# Side-chain swaps in a minibinder against an HPt domain

The target is a Rhodobacterales protein containing a histidine-containing phosphotransfer (HPt) domain. Its binding site is mostly helical and mixes acidic side chains with hydrophobic and neutral polar ones.

Target sequence: MIDWKRIEELRAEVGEKDFTEVASIFLEEVDETVARIRNAPNPNSLQQDLHFLKGSSMNLGFTAFSSLCYEGEIAARRGDVAQIDLLKLFETYTHSREEFLKNVVL

Starting minibinder, 88 residues: LSPSERKEKVRELENLFRSLTRLLKRIARLIAIARGKAEELGKVVEAGDDPEKAAELERFIARLAEIIADFLDGAGDVVEQIIEVANQ

The two are predicted to dock like this:
């Protein structure tokens, strides 16, 4: 689910406070983006949203979620939006978020 | 546009501007963190006795800049959506 080695390296380099603030900002933005997709799916913006989520989630080590966002971005780019498994993407985010918060206090 | 179509357009624009405002506030928070790290780097460089710490701070600032760039791309996407909706 998560690249914990990458996370722990970043945390050690920058300190707990600054790391937790960056993580909070990321989760706030991803939460809002996921909620928007879930509540009002818009195929016209989905490729852009998945591209953003892919890059942002990779920076914080959410590698499983980022991989699904990449797959979804590719599918959307070729016009196969209906093939994107949004439920799996949402579940993977929820599980990654829960695992992250068991180990990181925000 | 029908009155109901125009009302939906207004609702969509309001939501897009609200999203843009929240995103820009998050970008501002990221910039504040980066500015604090740059200030810390300045103190380490002035002391002159810990080049490894200076390199660590430089790497974190670069990482924050990459994150800020991703968020700025997202803000640009929201602006493009606003332009598209406004021109419907």
């Amino acid at each position: 689910m998560i690249d914990w080695k990458r996370i722990e390296e970043l945390r050690a380099e920058v300190g707990e406070k600054d790391f937790t603030e960056v993580a909070s900002i990321f989760l706030e933005e991803v939460d809002e983006t996921v909620a928007r997709i879930r509540n009002a799916p818009n195929p016209n913006s989905l490729q852009q949203d998945l591209h953003f989520l892919k890059g942002s989630s990779m920076n914080l080590g959410f590698t499983a979620f980022s991989s699904l966002c990449y797959e979804g971005e590719i599918a959307a780019r070729r016009g196969d939006v209906a093939q994107i498994d949004l439920l799996k993407l949402f579940e993977t985010y929820t599980h990654s978020r829960e695992e992250f918060l068991k180990n990181v206090v925000l | 546009l029908s009155p109901s179509e125009r009302k939906e357009k207004v609702r969509e624009l309001e939501n897009l501007f609200r999203s843009l405002t929240r995103l820009l506030k998050r970008i501002a928070r990221l910039i504040a963190i980066a500015r604090g790290k740059a200030e810390e780097l300045g103190k380490v460089v002035e002391a002159g006795d810990d080049p490894e710490k200076a390199a660590e701070l430089e790497r974190f600032i670069a990482r924050l800049a990459e994150i800020i760039a991703d968020f700025l791309d997202g803000a640009g996407d929201v602006v493009e959506q606003i332009i598209e909706v406004a021109n419907q």

Each mutant is made from the best design so far and compared with it, and every swap is in the binder. All structures and binding effects here are computed estimates that only experiments could confirm.

## D70V

Problem: What's the likely effect of D70V?

Solution: Likely no real change. On binder helix 2, aspartate hydrogen-bonds to target N59, whereas valine rests against target F52, G55 and S56. The new packing may offset the lost bond. The swap is not kept.

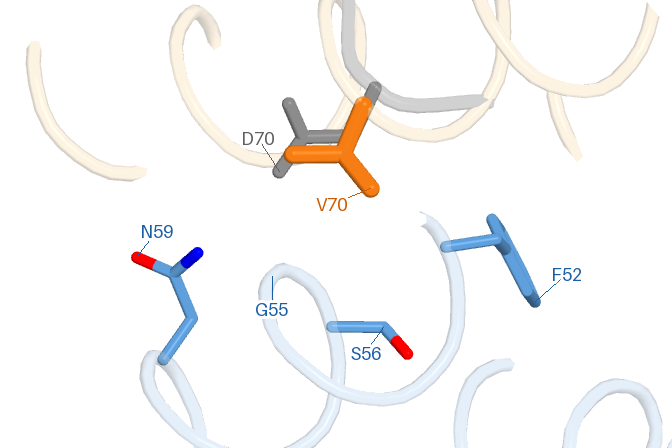
D70V beside target F52, G55, S56 and N59, with the old side chain gray, the new one orange and target residues blue. In every panel, a dashed line is a polar contact in that particular model; some don't hold up in repeat predictions, and the text doesn't count them.

## R29W

Problem: Does R29W make this a better binder?

Solution: No, it is predicted to be a far worse one. The helix 1 arginine forms salt bridges with target E21 and E28 and lies against I25. Bulky, neutral tryptophan cannot form such bridges, which may be why the mutant cannot be placed reliably on the target. Arginine stays.

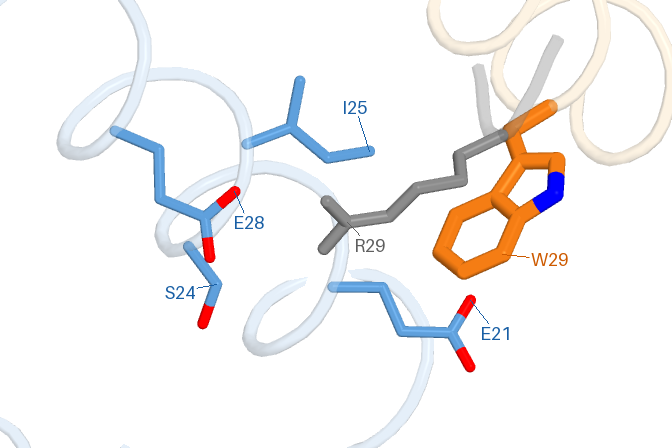
R29W with target E21, S24, I25 and E28.

## R26Y

Problem: In the model, does R26Y tighten or loosen the complex?

Solution: It loosens the modelled complex greatly. This helix 1 arginine lies along target I25, E28 and E29, pairing its charge with E28, E29 and E32. With tyrosine, no dependable binding arrangement emerges, plausibly because that acidic cluster loses its positive partner. The swap is dropped.

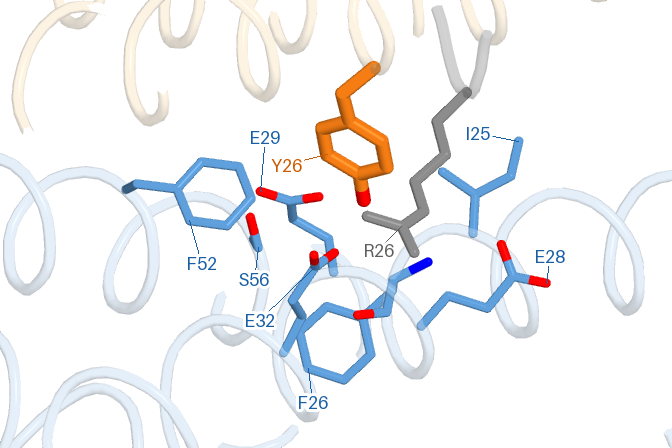
R26Y among target I25, E28, E29 and E32.

## I67S

Problem: What is I67S likely to do to binding?

Solution: Probably very little. Isoleucine on helix 2 leans against target N59, while serine hydrogen-bonds to it and touches target F26. The position seems to accept either hydrophobic or polar contact. Isoleucine remains.

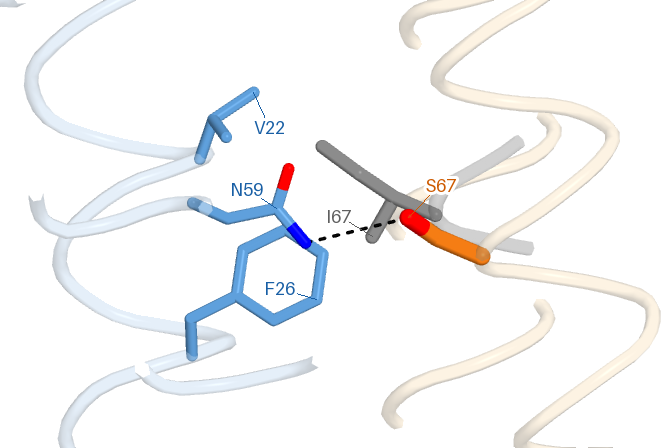
I67S near target V22, F26 and N59.

## E14R

Problem: Does E14R improve the binder?

Solution: No, predicted binding is about the same. Neither side chain holds a lasting target contact from this helix 1 position, which probably explains why reversing the charge is tolerated. Binder E80 gains a hydrogen bond to target Q48 without evident benefit. Glutamate stays.

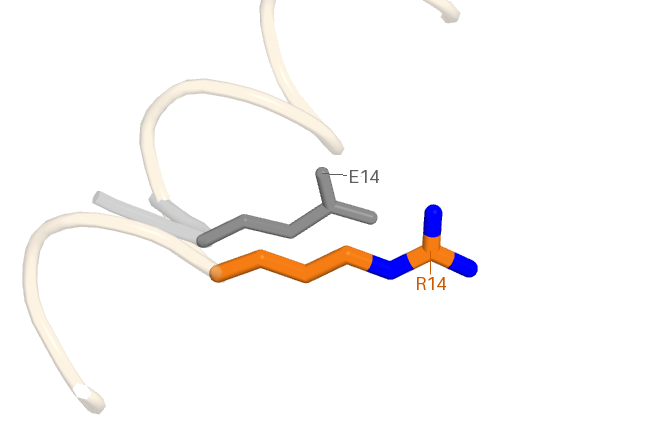
E14R, with no target residue close enough to draw.

## I33L

Problem: Does I33L tighten or loosen the modelled complex?

Solution: It loosens it. Isoleucine on helix 1 contacts target D18 and E21, but leucine keeps only D18, and binder K37 loses its hydrogen bond to the backbone of target V14. Moving the side chain's branch point may disturb the local fit in this design. The swap is set aside.

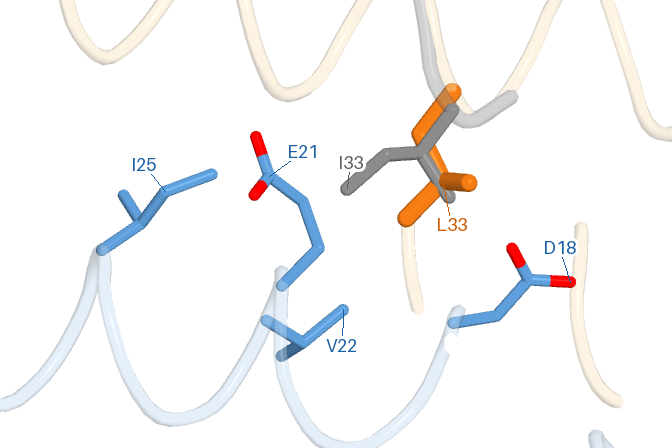
I33L beside target D18, E21, V22 and I25.

## F71L

Problem: What's the likely effect of F71L?

Solution: Likely a large loss in binding. The phenylalanine on helix 2 nestles among target I25, E29 and F52, and with leucine the binder's placement becomes uncertain. A smaller side chain without a flat ring may be unable to span that surface. Phenylalanine stays.

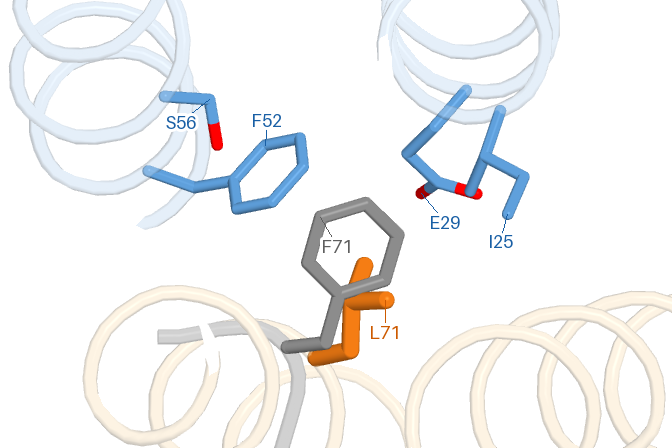
F71L among target I25, E29, F52 and S56.

## L23K

Problem: Does L23K make this a better binder?

Solution: Yes, it is predicted to. Leucine on helix 1 only grazes target E29, whereas lysine forms a salt bridge with it. The gain may owe more to removing a large hydrophobic group beside an acid than to the bridge itself, since the swap does both. L23K is carried forward.

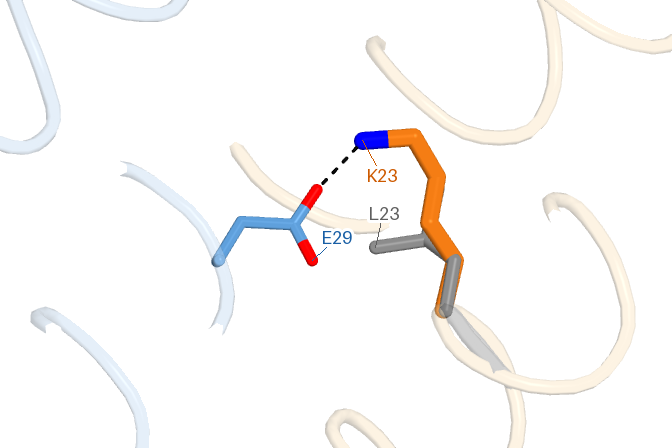
L23K next to target E29.

## F60Q

Problem: In the model, does F60Q tighten or loosen the complex?

Solution: It tightens the modelled complex. Phenylalanine on helix 2 contacts target L10 and V14, and glutamine keeps only V14. Binder R63 now meets target E13 and hydrogen-bonds to target N59, while binder I67 and F71 lose touch with target N59 and F52, respectively. A slimmer, polar side chain may let the helix settle differently. The best design so far becomes L23K+F60Q.

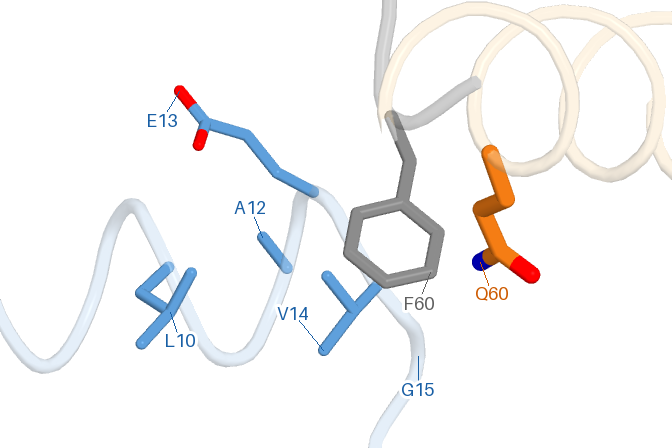
F60Q with target L10, A12, E13, V14 and G15.

## D77N

Problem: How is D77N likely to affect binding?

Solution: No real change is expected. Aspartate and asparagine have similar shapes and both rest against target Q48 from helix 2, suggesting that the negative charge contributes little. Aspartate remains.

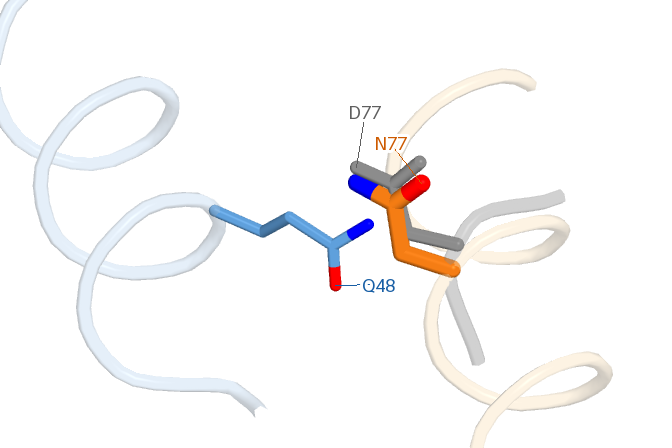
D77N beside target Q48.

## R29A

Problem: Does R29A improve the binder?

Solution: No, predicted binding is worse. Alanine gives up the salt bridges to target E21 and E28 and only brushes E21 and I25. It appears to lack both the charge and the reach that suit this spot. Arginine stays.

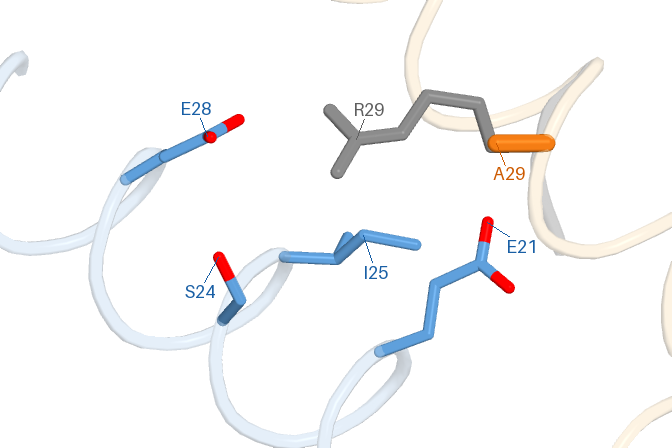
R29A near target E21, S24, I25 and E28.

## I33L on L23K+F60Q

Problem: Does I33L tighten or loosen the modelled complex in this background?

Solution: Neither, as the modelled complex is about as stable. This time leucine preserves isoleucine's contacts with both target D18 and E21. Its earlier cost therefore seems to depend on the rest of the binder. Isoleucine is retained.

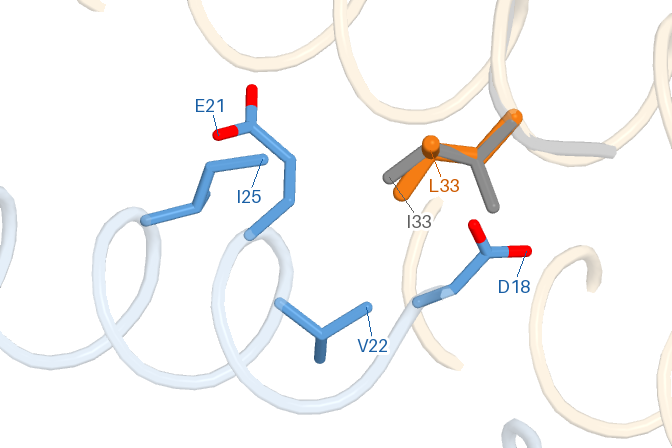
I33L with target D18, E21, V22 and I25.

## K23A

Problem: What's the likely effect of K23A?

Solution: Likely no real change. Alanine loses lysine's salt bridge to target E29 and hardly reaches that residue. Binder R26 also loses its bridge to target E28, while binder E84 gains a hydrogen bond to target N44. The lysine bridge thus looks dispensable, consistent with leucine having been a liability. Lysine stays.

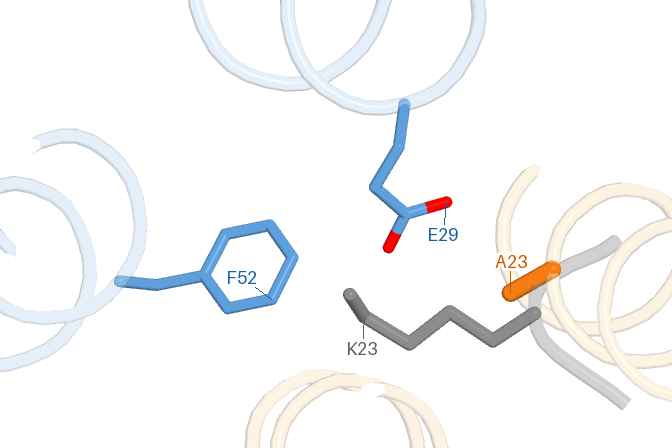
K23A near target E29 and F52.

## R59N

Problem: Does R59N make this a better binder?

Solution: No, it is predicted to be no different. Arginine on helix 2 just skims target E13, and the shorter asparagine makes no consistent contact, so there is probably little to lose. The swap is not kept.

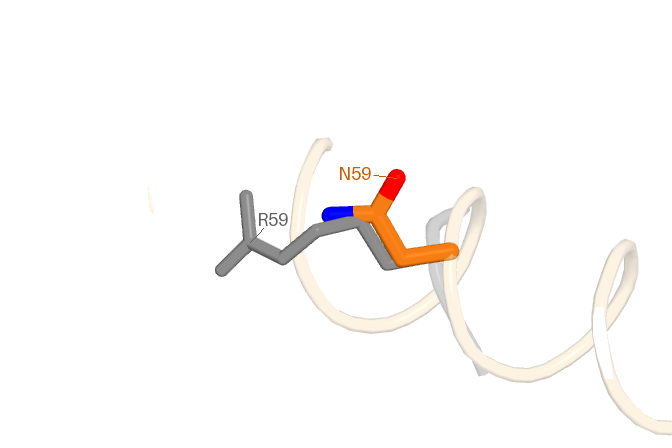
R59N, with no target residue near enough to show.

## D77G

Problem: In the model, does D77G tighten or loosen the complex?

Solution: Neither, with computed binding essentially unchanged. Removing the side chain leaves only a faint contact with target Q48, where aspartate sat against it. As with asparagine, the result suggests this position bears little load. Aspartate stays.

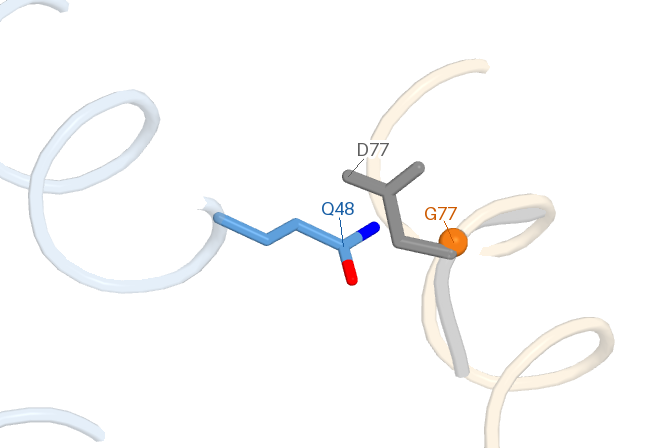
D77G next to target Q48.

## L64V

Problem: What is L64V likely to do to binding?

Solution: Little change is expected. Leucine on helix 2 lightly touches target V14 and V22, while valine sits more firmly against V14 alone. These small hydrophobic differences may cancel out. Leucine remains.

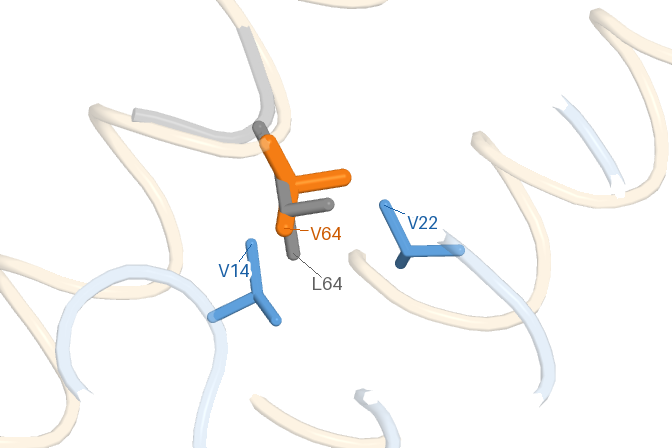
L64V beside target V14 and V22.

## R29M

Problem: Does R29M improve the binder?

Solution: No, predicted binding is far worse. Methionine is long and flexible like arginine and keeps the contact with target I25, but the salt bridges to E21 and E28 disappear. Hydrophobic packing alone apparently cannot replace the charge. The swap is dropped.

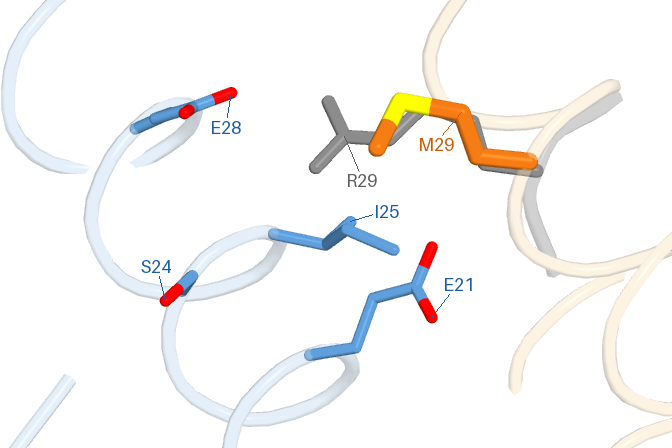
R29M among target E21, S24, I25 and E28.

## R59M

Problem: Does R59M tighten or loosen the modelled complex?

Solution: Neither. Arginine's glancing contact with target E13 gives way to similarly light contacts with target A12 and E13. This arginine forms no salt bridge, which may be why its charge is expendable. The best design so far is unchanged.

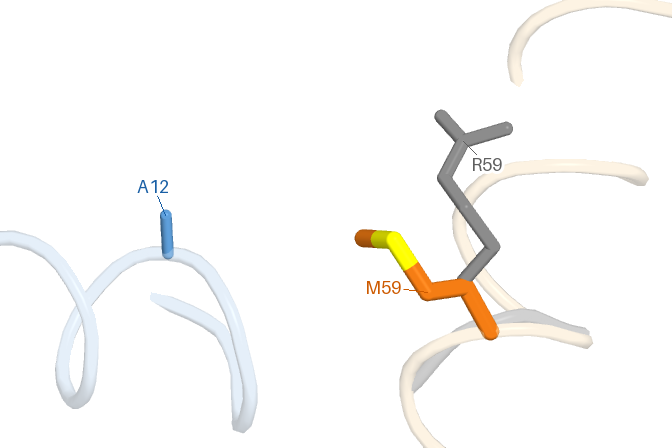
R59M near target A12.

## R29W on L23K+F60Q

Problem: What's the likely effect of R29W in this background?

Solution: Likely a loss in binding. Tryptophan now has a defined position, lying against target E21 and I25 and hydrogen-bonding to E21. That neutral bond seems a poor substitute for salt bridges to target E21 and E28. Arginine stays.

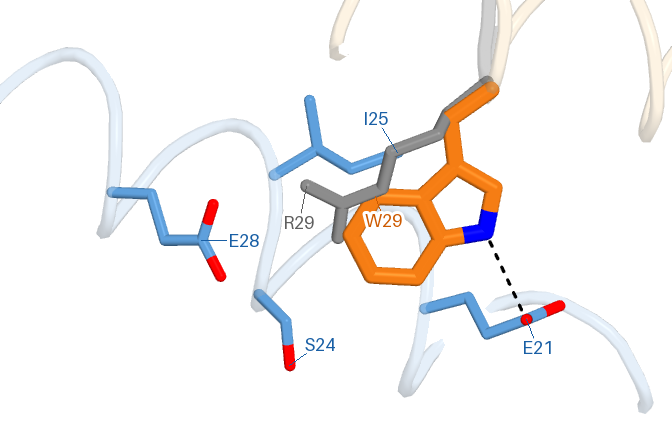
R29W beside target E21, S24, I25 and E28.

## L23K+F60Q and what the target wants

The best design overall is L23K+F60Q, which is predicted to bind far better than the start, with a confidently modelled interface.

Final sequence: LSPSERKEKVRELENLFRSLTRKLKRIARLIAIARGKAEELGKVVEAGDDPEKAAELERQIARLAEIIADFLDGAGDVVEQIIEVANQ

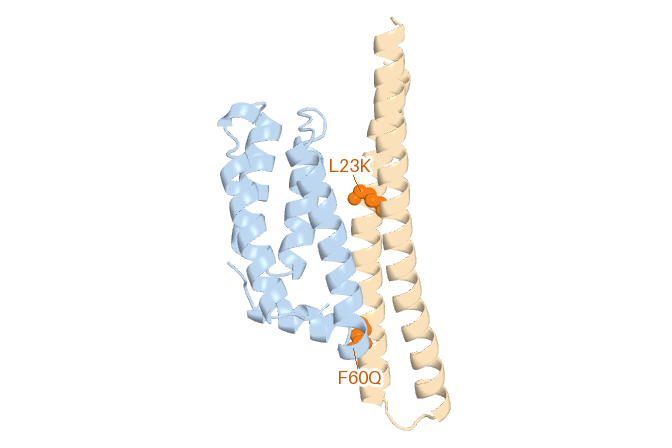
The whole final complex, with the target pale blue, the binder pale orange and the L23K+F60Q side chains as orange spheres.

The predictions favor long, positive side chains on binder helix 1, facing the target's acidic stripe. Binder R26 pairs with target E28, E29 and E32, and binder R29 with target E21 and E28, while both lie against target I25. Every replacement tried at these positions lowers predicted binding. Binder R22 and K37 extend the pattern to target E32 and D18, though neither is tested by a swap.

On helix 2, the predictions favor the aromatic ring of binder F71, which meets target I25, F26 and E29 in the final complex. Hydrophobic bulk is not welcome everywhere, however. Glutamine outdoes phenylalanine at binder position 60, beside target V14, and lysine outdoes leucine at binder position 23, where alanine serves about as well as lysine. Isoleucine is the safer choice at binder position 33, while binder positions 14, 59, 64, 67, 70 and 77 tolerate the swaps tried without gaining from them.

The choices to avoid in the binder, by these predictions, are neutral replacements for R26 or R29, leucine in place of F71, and a return to the large hydrophobic residues at positions 23 and 60.